# Minibinder variants against a cyanobacterial steroid delta-isomerase

The target was a steroid delta-isomerase from Cyanobacteriota. Its site combined largely hydrophobic strand residues with neighboring loops and part of a helix.

Target sequence: MSIASPSRQPITISGLKHGLVEQYFQTLNAQDFNNTAGLFARDGELHPPLEEPVVGNSAIAQYLAQEAMGMTLVPQKGTIAREDQGELDIRIQGYVKTSLFTVNVAWQFLINADNQFQIVVVKLLASWEELAQIQR

Starting 65-residue minibinder: MILFEEYQGNYFIRVEYIEEDGKDYYELYGENLKTGREVYSKFPTDDITEEQAIEYARVAPLVNV

Predicted structure:
């Protein structure tokens, strides 16, 4: 197996090294939406900024196939906001780009004790000031 | 002051210029007309231009991941 090509570089997030979170971005950027959905608990939820929550990993796979095509997610900074009894609250700031636009985005990953996403929240950001709030 | 409004499929988006506590902001508002869900985002005018705020509002319904 060759190392990843330049177009599929490993995910590096300043302030955070977490395999599940890295896989979220890696699989989405590869448009491997079934594997992205597989990172969620069976009843896990994806919360888009302007849409109703998508509940369940089958529904999430379908949603991503319809809505995420052609997007590149670029996480930049992250932190573990809370860790309690194997559960994690991880906050990431970065941006999403396509051929048409680039927007600053924050992700909040609530990870259960089985190392699966229970809730992923997607928020729009204009500036790094909101990341400072996430890091606390 | 409303700077931009647009209906985009099932979404209504708006950009306003507002002043709060002595600071100026662009406030982006999005509504999913199908569900009634509303989202507000407020950006200091030092962080983006008016043109960028309008562009951001136009693409916000497309950012779902």
């Amino acid at each position: 197996m060759s190392i990843a090509s330049p177009s599929r570089q490993p995910i590096t997030i300043s302030g955070l090294k977490h395999g599940l979170v890295e896989q979220y971005f890696q699989t989405l950027n590869a448009q491997d939406f079934n594997n992205t959905a597989g990172l969620f608990a069976r009843d896990g939820e994806l919360h888009p900024p302007l849409e109703e929550p998508v509940v369940g990993n089958s529904a999430i796979a379908q949603y991503l196939a319809q809505e995420a095509m052609g997007m590149t997610l670029v996480p930049q900074k992250g932190t573990i906001a809370r860790e309690d009894q194997g559960e994690l609250d991880i906050r990431i700031q970065g941006y999403v780009k396509t051929s048409l636009f680039t927007v600053n985005v924050a992700w909040q990953f609530l990870i259960n004790a089985d190392n699966q996403f229970q809730i992923v929240v997607v928020k729009l950001l204009a500036s790094w000031e909101e990341l400072a709030q996430i890091q606390r | 002051m409303i700077l931009f409004e647009e209906y985009q499929g099932n979404y209504f988006i708006r950009v306003e210029y507002i002043e709060e506590d002595g600071k100026d902001y662009y406030e982006l508002y999005g509504e999913n007309l199908k569900t009634g869900r509303e989202v507000y985002s407020k950006f200091p005018t030092d962080d983006i231009t008016e043109e960028q705020a309008i562009e951001y509002a136009r693409v916000a319904p497309l950012v779902n991941v």

All structures and outcomes here were predicted by computer, and none was checked by experiment. Each variant was built on the current lead, initially the starting design, which had no reliably modeled position on the target.

## Variant 1: Tyr37, Asn41 and Ser64

With tyrosine in place of Arg37, asparagine in place of Ser41 and serine in place of Asn64, predicted affinity was about the same. On binder strand 4, Tyr37 lay against target Leu50, Glu51 and Glu52, while Asn41 found no lasting partner. In the binder's tail, Ser64 met target Tyr63 and Glu67, hydrogen bonding to the latter's backbone. These contacts brought no clear advantage, and the mutations were dropped.

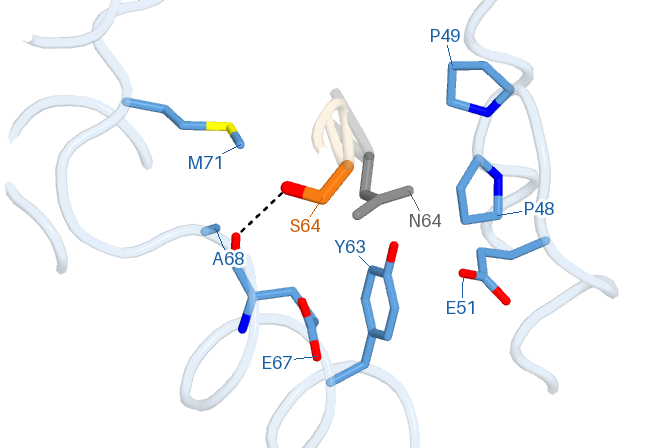
Serine (orange) in place of Asn64 (gray), with target residues including Tyr63 and Glu67 (blue). Each close-up shows one of several predicted models, with close polar atoms joined by dashes; the text follows the consensus of the predictions, so the two can differ.

## Variant 2: Thr47, Phe56 and Gly59

Modeling suggested that threonine in place of Asp47, phenylalanine in place of Tyr56 and glycine in place of Val59 loosened binding. The first sat in a loop and the others in the binder's helix. Glycine can destabilize helices, but no dependable complex emerged to explain the result.

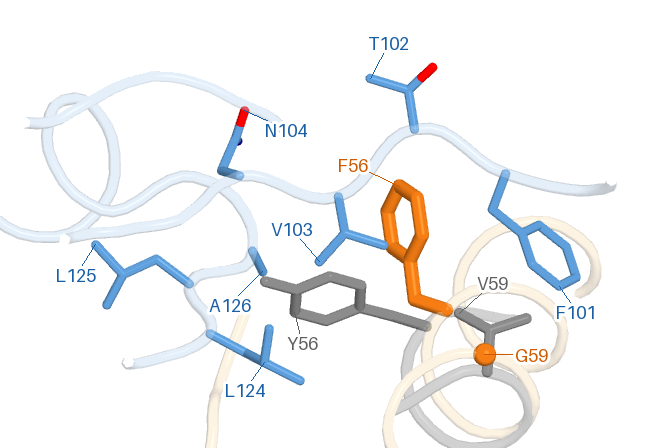
Phenylalanine in place of Tyr56 and glycine in place of Val59, near target Phe101 and Val103.

## Variant 3: Ile43, Leu56 and Trp65

Incorporating isoleucine in place of Phe43, leucine in place of Tyr56 and tryptophan in place of Val65 was expected to reduce affinity. Strand 4 and the helix each lost an aromatic ring, and the tail gained one. Placement remained uncertain, leaving no contacts to interpret.

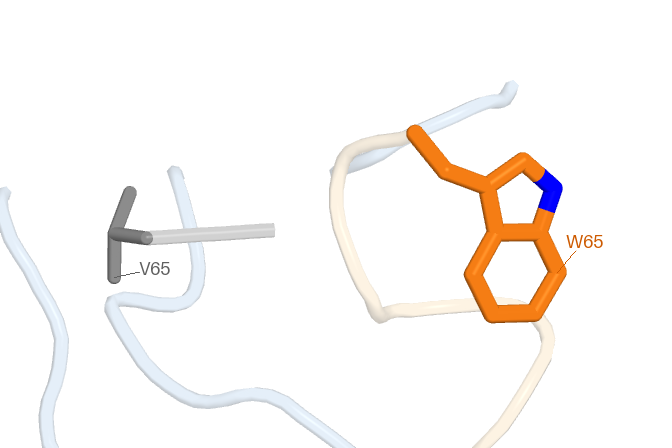
Tryptophan in place of Val65, with the old binder overlaid on the new pose and no target residue nearby.

## Variant 4: Phe56

For phenylalanine in place of Tyr56 alone, the prediction was weaker binding. The helix kept its ring but lost a hydroxyl. That group apparently mattered, although neither design was placed well enough to show why.

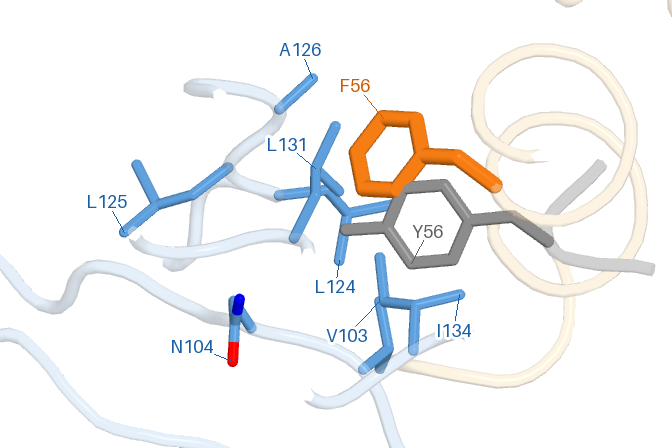
Phenylalanine in place of Tyr56, near target Val103, Asn104 and Leu125.

## Variant 5: Leu41, Asp42 and Lys48

With leucine in place of Ser41, aspartate in place of Lys42 and lysine in place of Ile48, predicted affinity improved greatly. The binder now took a defined position, with Leu41 on strand 4 against target Leu124 and Ala126, a plausible hydrophobic match. Asp42 only grazed target Ala126, Ser127 and Trp128, and the loop residue Lys48 made no persistent contact. This variant could not separate their contributions, and all three passed into the current lead.

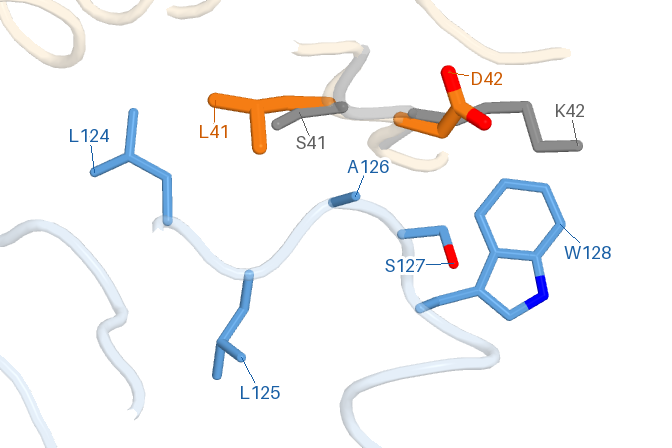
Leucine in place of Ser41 and aspartate in place of Lys42, near target Leu124 to Trp128, with the old binder overlaid on the new pose.

## Variant 6: His38, Asn42 and Arg56

The model indicated that histidine in place of Glu38, asparagine in place of Asp42 and arginine in place of Tyr56 loosened binding sharply. The binder could no longer be placed reliably. Its Glu38 and Asp42 had been peripheral, whereas Tyr56 had rested on target Val103 and hydrogen bonded to the backbone of target Asn104. Losing tyrosine was therefore the likeliest cause, though it was not isolated.

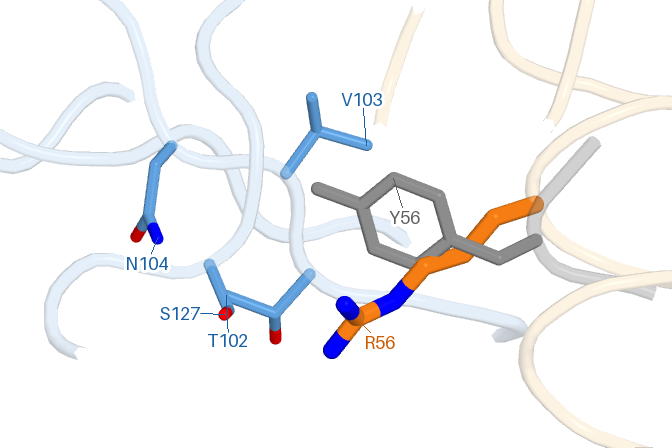
Arginine in place of Tyr56, near target Val103 and Asn104.

## Variant 7: Leu60

Introducing leucine in place of Ala60 was predicted to boost affinity. From the helix, alanine had scarcely reached target Val103 and Leu124. Leucine settled against Leu124, and binder Leu62 gained contact with target Phe101. The longer side chain probably filled a hydrophobic gap, and it joined the current lead.

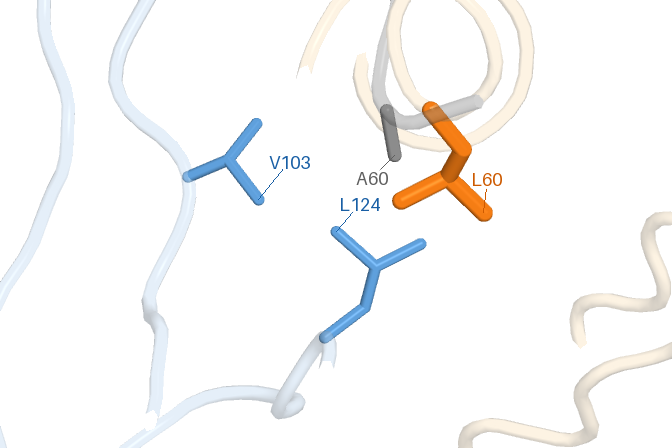
Leucine in place of Ala60, beside target Val103 and Leu124.

## Variant 8: Phe23, Met32 and Leu64

For phenylalanine in place of Lys23, methionine in place of Asn32 and leucine in place of Asn64, computed binding was far down. No convincing complex remained. Lys23 had lacked a steady partner, but Asn32 on strand 3 had hydrogen bonded to the target's Leu50 backbone and Glu51, and Asn64 to target Glu67. Nonpolar side chains could not supply those bonds, which may explain the loss.

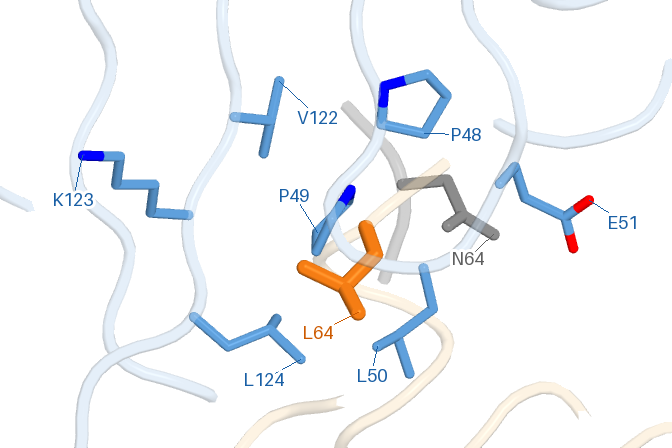
Leucine in place of Asn64, overlaid on the earlier pose near target Pro48, Pro49 and Leu124.

## Variant 9: Leu30

With leucine in place of Gly30, predicted affinity improved. Glycine on strand 3 had only brushed target Leu50, whereas leucine pressed against it, probably burying more nonpolar surface. Binder Tyr56 also gained contact with target Ala126, and binder Asn64 with target Pro49. This became the current lead.

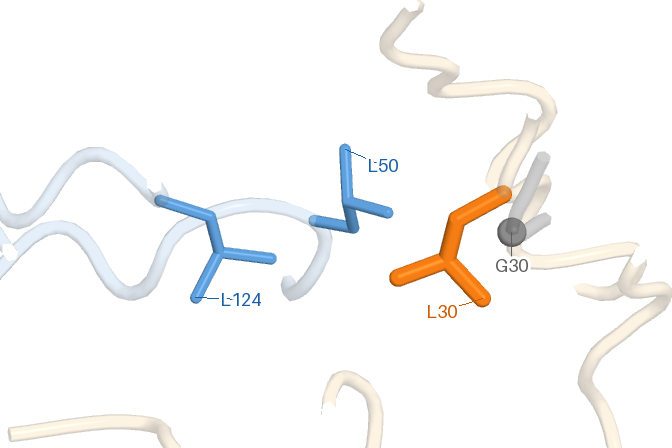
Leucine in place of Gly30, beside target Leu50 and Leu124.

## Variant 10: Ile48

The modeled complex suggested that isoleucine in place of Lys48, a reversion, loosened binding greatly. Neither residue held a target contact, so direct interactions did not explain it. Elsewhere, binder Leu41 parted from target Leu124 and binder Tyr56 from target Ala126, while binder Val65 reached target Leu73. Lysine may have helped indirectly, through the loop's conformation.

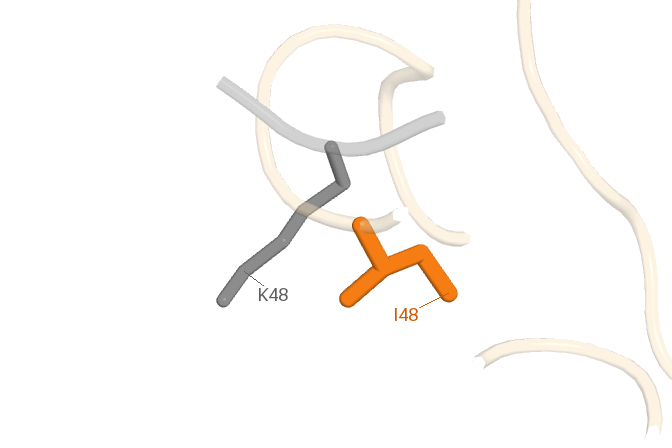
Isoleucine in place of Lys48, with no target residue close enough to draw.

## Variant 11: Phe56

Putting phenylalanine in place of Tyr56, now in a lead with a defined interface, was expected to reduce affinity steeply. The ring stayed on target Val103 but lost Ala126, and hydrogen bonds to the target backbone at Asn104 and Leu125 disappeared. Binder Asn64 also lost its bond to target Glu67, and new packing by binder Thr35 and Val65 did not compensate. The hydroxyl probably anchored the helix to the target.

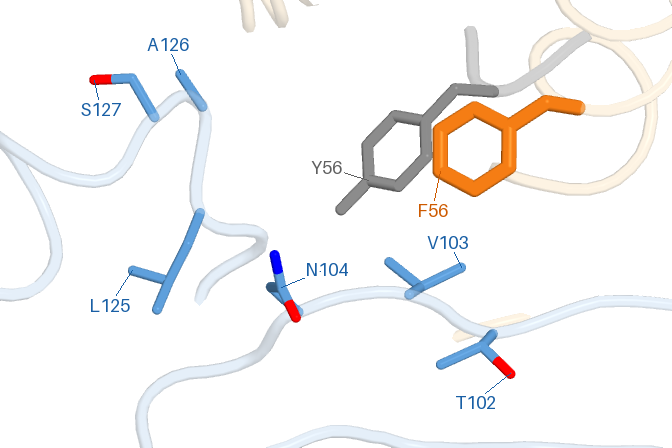
Phenylalanine in place of Tyr56, beside target Val103, Asn104, Leu125 and Ala126.

## Variant 12: Val30

For valine in place of Leu30, predicted binding was essentially flat. Valine still reached target Leu50, suggesting that either aliphatic side chain sufficed. The Tyr56 and Asn64 contacts gained in variant 9 vanished, while binder Arg37 and Val65 picked up others. The current lead kept leucine.

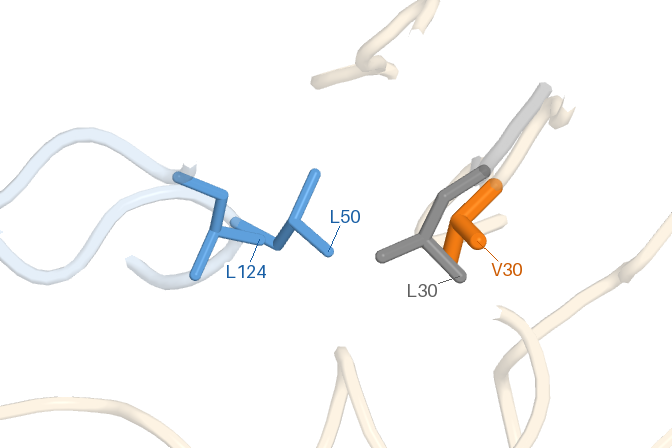
Valine in place of Leu30, beside target Leu50 and Leu124.

## Variant 13: Gln27, Ser32 and Gln64

With glutamine in place of Glu27, serine in place of Asn32 and glutamine in place of Asn64, predicted affinity worsened. Position 27 stayed out of steady contact. Ser32 touched target Leu50 but bonded to Glu51 instead of the Leu50 backbone. Gln64 touched target Glu67 without asparagine's hydrogen bond or its packing against target Pro48, Pro49 and Tyr63. These losses seemingly outweighed new contacts with target Glu51, including a salt bridge from binder Lys34.

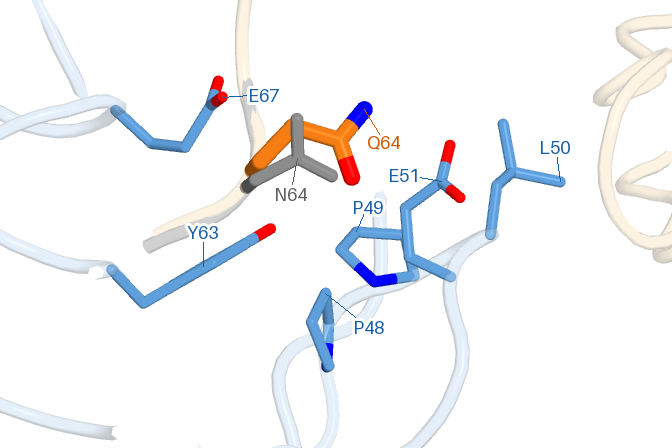
Glutamine in place of Asn64, near target Pro48, Pro49, Tyr63 and Glu67.

## Variant 14: Asn42

Modeling suggested that asparagine in place of Asp42 left binding about unchanged. Both merely skimmed the target around Ala126, so the negative charge appeared dispensable. The current lead retained aspartate.

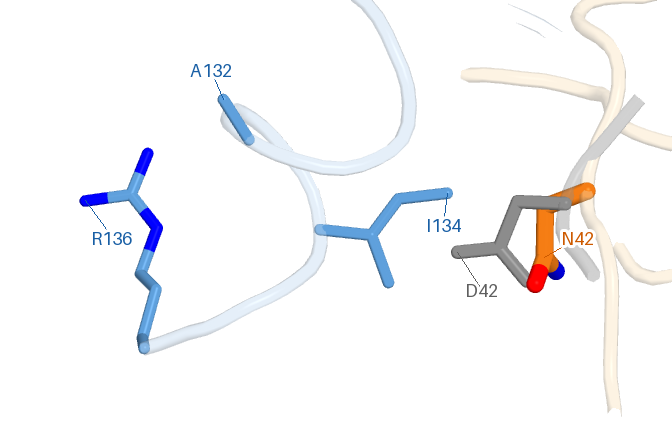
Asparagine in place of Asp42, with target Ala132, Ile134 and Arg136.

## Variant 15: Asp60

Incorporating aspartate in place of Leu60 was predicted to cut affinity severely. Leucine had nestled against target Val103 and Leu124, whereas the variant had no trustworthy placement. Burying a charge against those nonpolar residues was probably too costly.

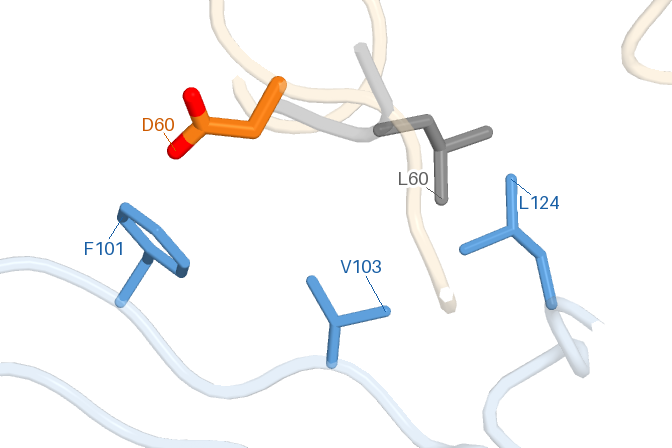
Aspartate in place of Leu60, overlaid on the earlier pose near target Phe101, Val103 and Leu124.

## Variant 16: Ile64

For isoleucine in place of Asn64, the forecast was much weaker binding. The bond to target Glu67 disappeared and the binder shifted, with isoleucine against target Pro49, Val96, Val103 and Leu124. Binder Asn32 and Leu41 lost packing, and Tyr56 lost its bond to target Asn104. The new hydrophobic contacts apparently came at the expense of a better arrangement.

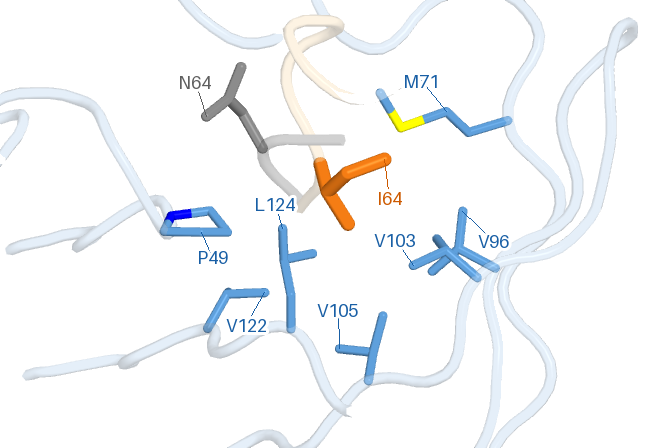
Isoleucine in place of Asn64, near target Pro49, Val96, Val103 and Leu124.

## Variant 17: Asp32, Val37 and Arg59

With aspartate in place of Asn32, valine in place of Arg37 and arginine in place of Val59, predicted affinity worsened greatly. The binder's position became uncertain, and any of the three could have contributed. Aspartate brought negative charge toward an acidic target loop, valine could not keep Arg37's salt bridge with target Glu52, and arginine replaced a nonpolar partner of target Phe101.

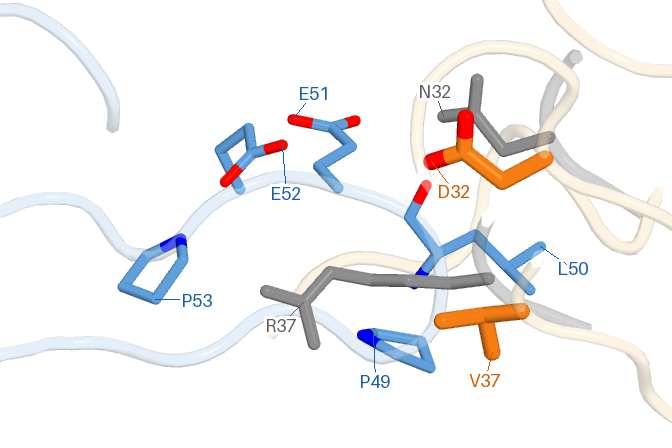
Valine in place of Arg37 and aspartate in place of Asn32, near target Leu50, Glu51 and Glu52.

## The final design

Variant 9 was best overall, with a confidently modeled interface and far stronger predicted binding than the start. It carried Leu30, Leu41, Asp42, Lys48 and Leu60.

Final sequence: MILFEEYQGNYFIRVEYIEEDGKDYYELYLENLKTGREVYLDFPTDDKTEEQAIEYARVLPLVNV

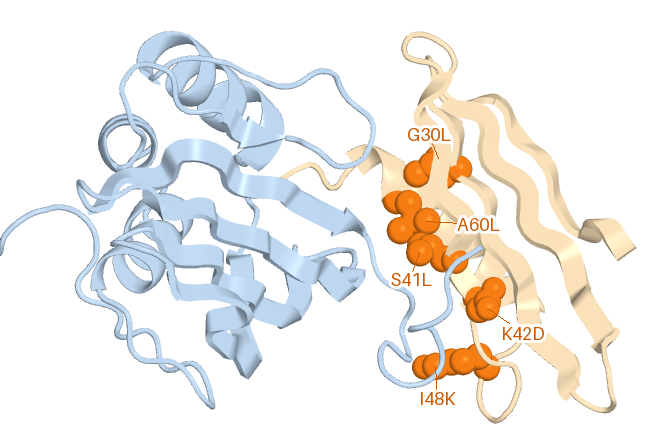
The final complex, with the target pale blue, the binder pale orange and side chains that differ from the start as orange spheres.

## What the predictions favored

The predictions favored nonpolar side chains on two target patches. Leucine or valine at binder position 30 covered target Leu50. Binder Leu60, alongside Leu41, Val59, Leu62 and Val63, covered the surface around target Phe101, Val103 and Leu124, although only position 60 in that group was varied alone.

Specific polar groups appeared to orient the binder: Tyr56 bonding to the target backbone, Asn64 to target Glu67 and, on less direct evidence, Asn32 and Arg37 to the target's Leu50 backbone and Glu52. Lysine was preferred at binder position 48 despite lacking steady contact, while position 42 accepted aspartate or asparagine. The predictions argued against removing the hydroxyl at 56, placing aspartate at 60, leaving glycine at 30 or alanine at 60, and using isoleucine at 48 or 64.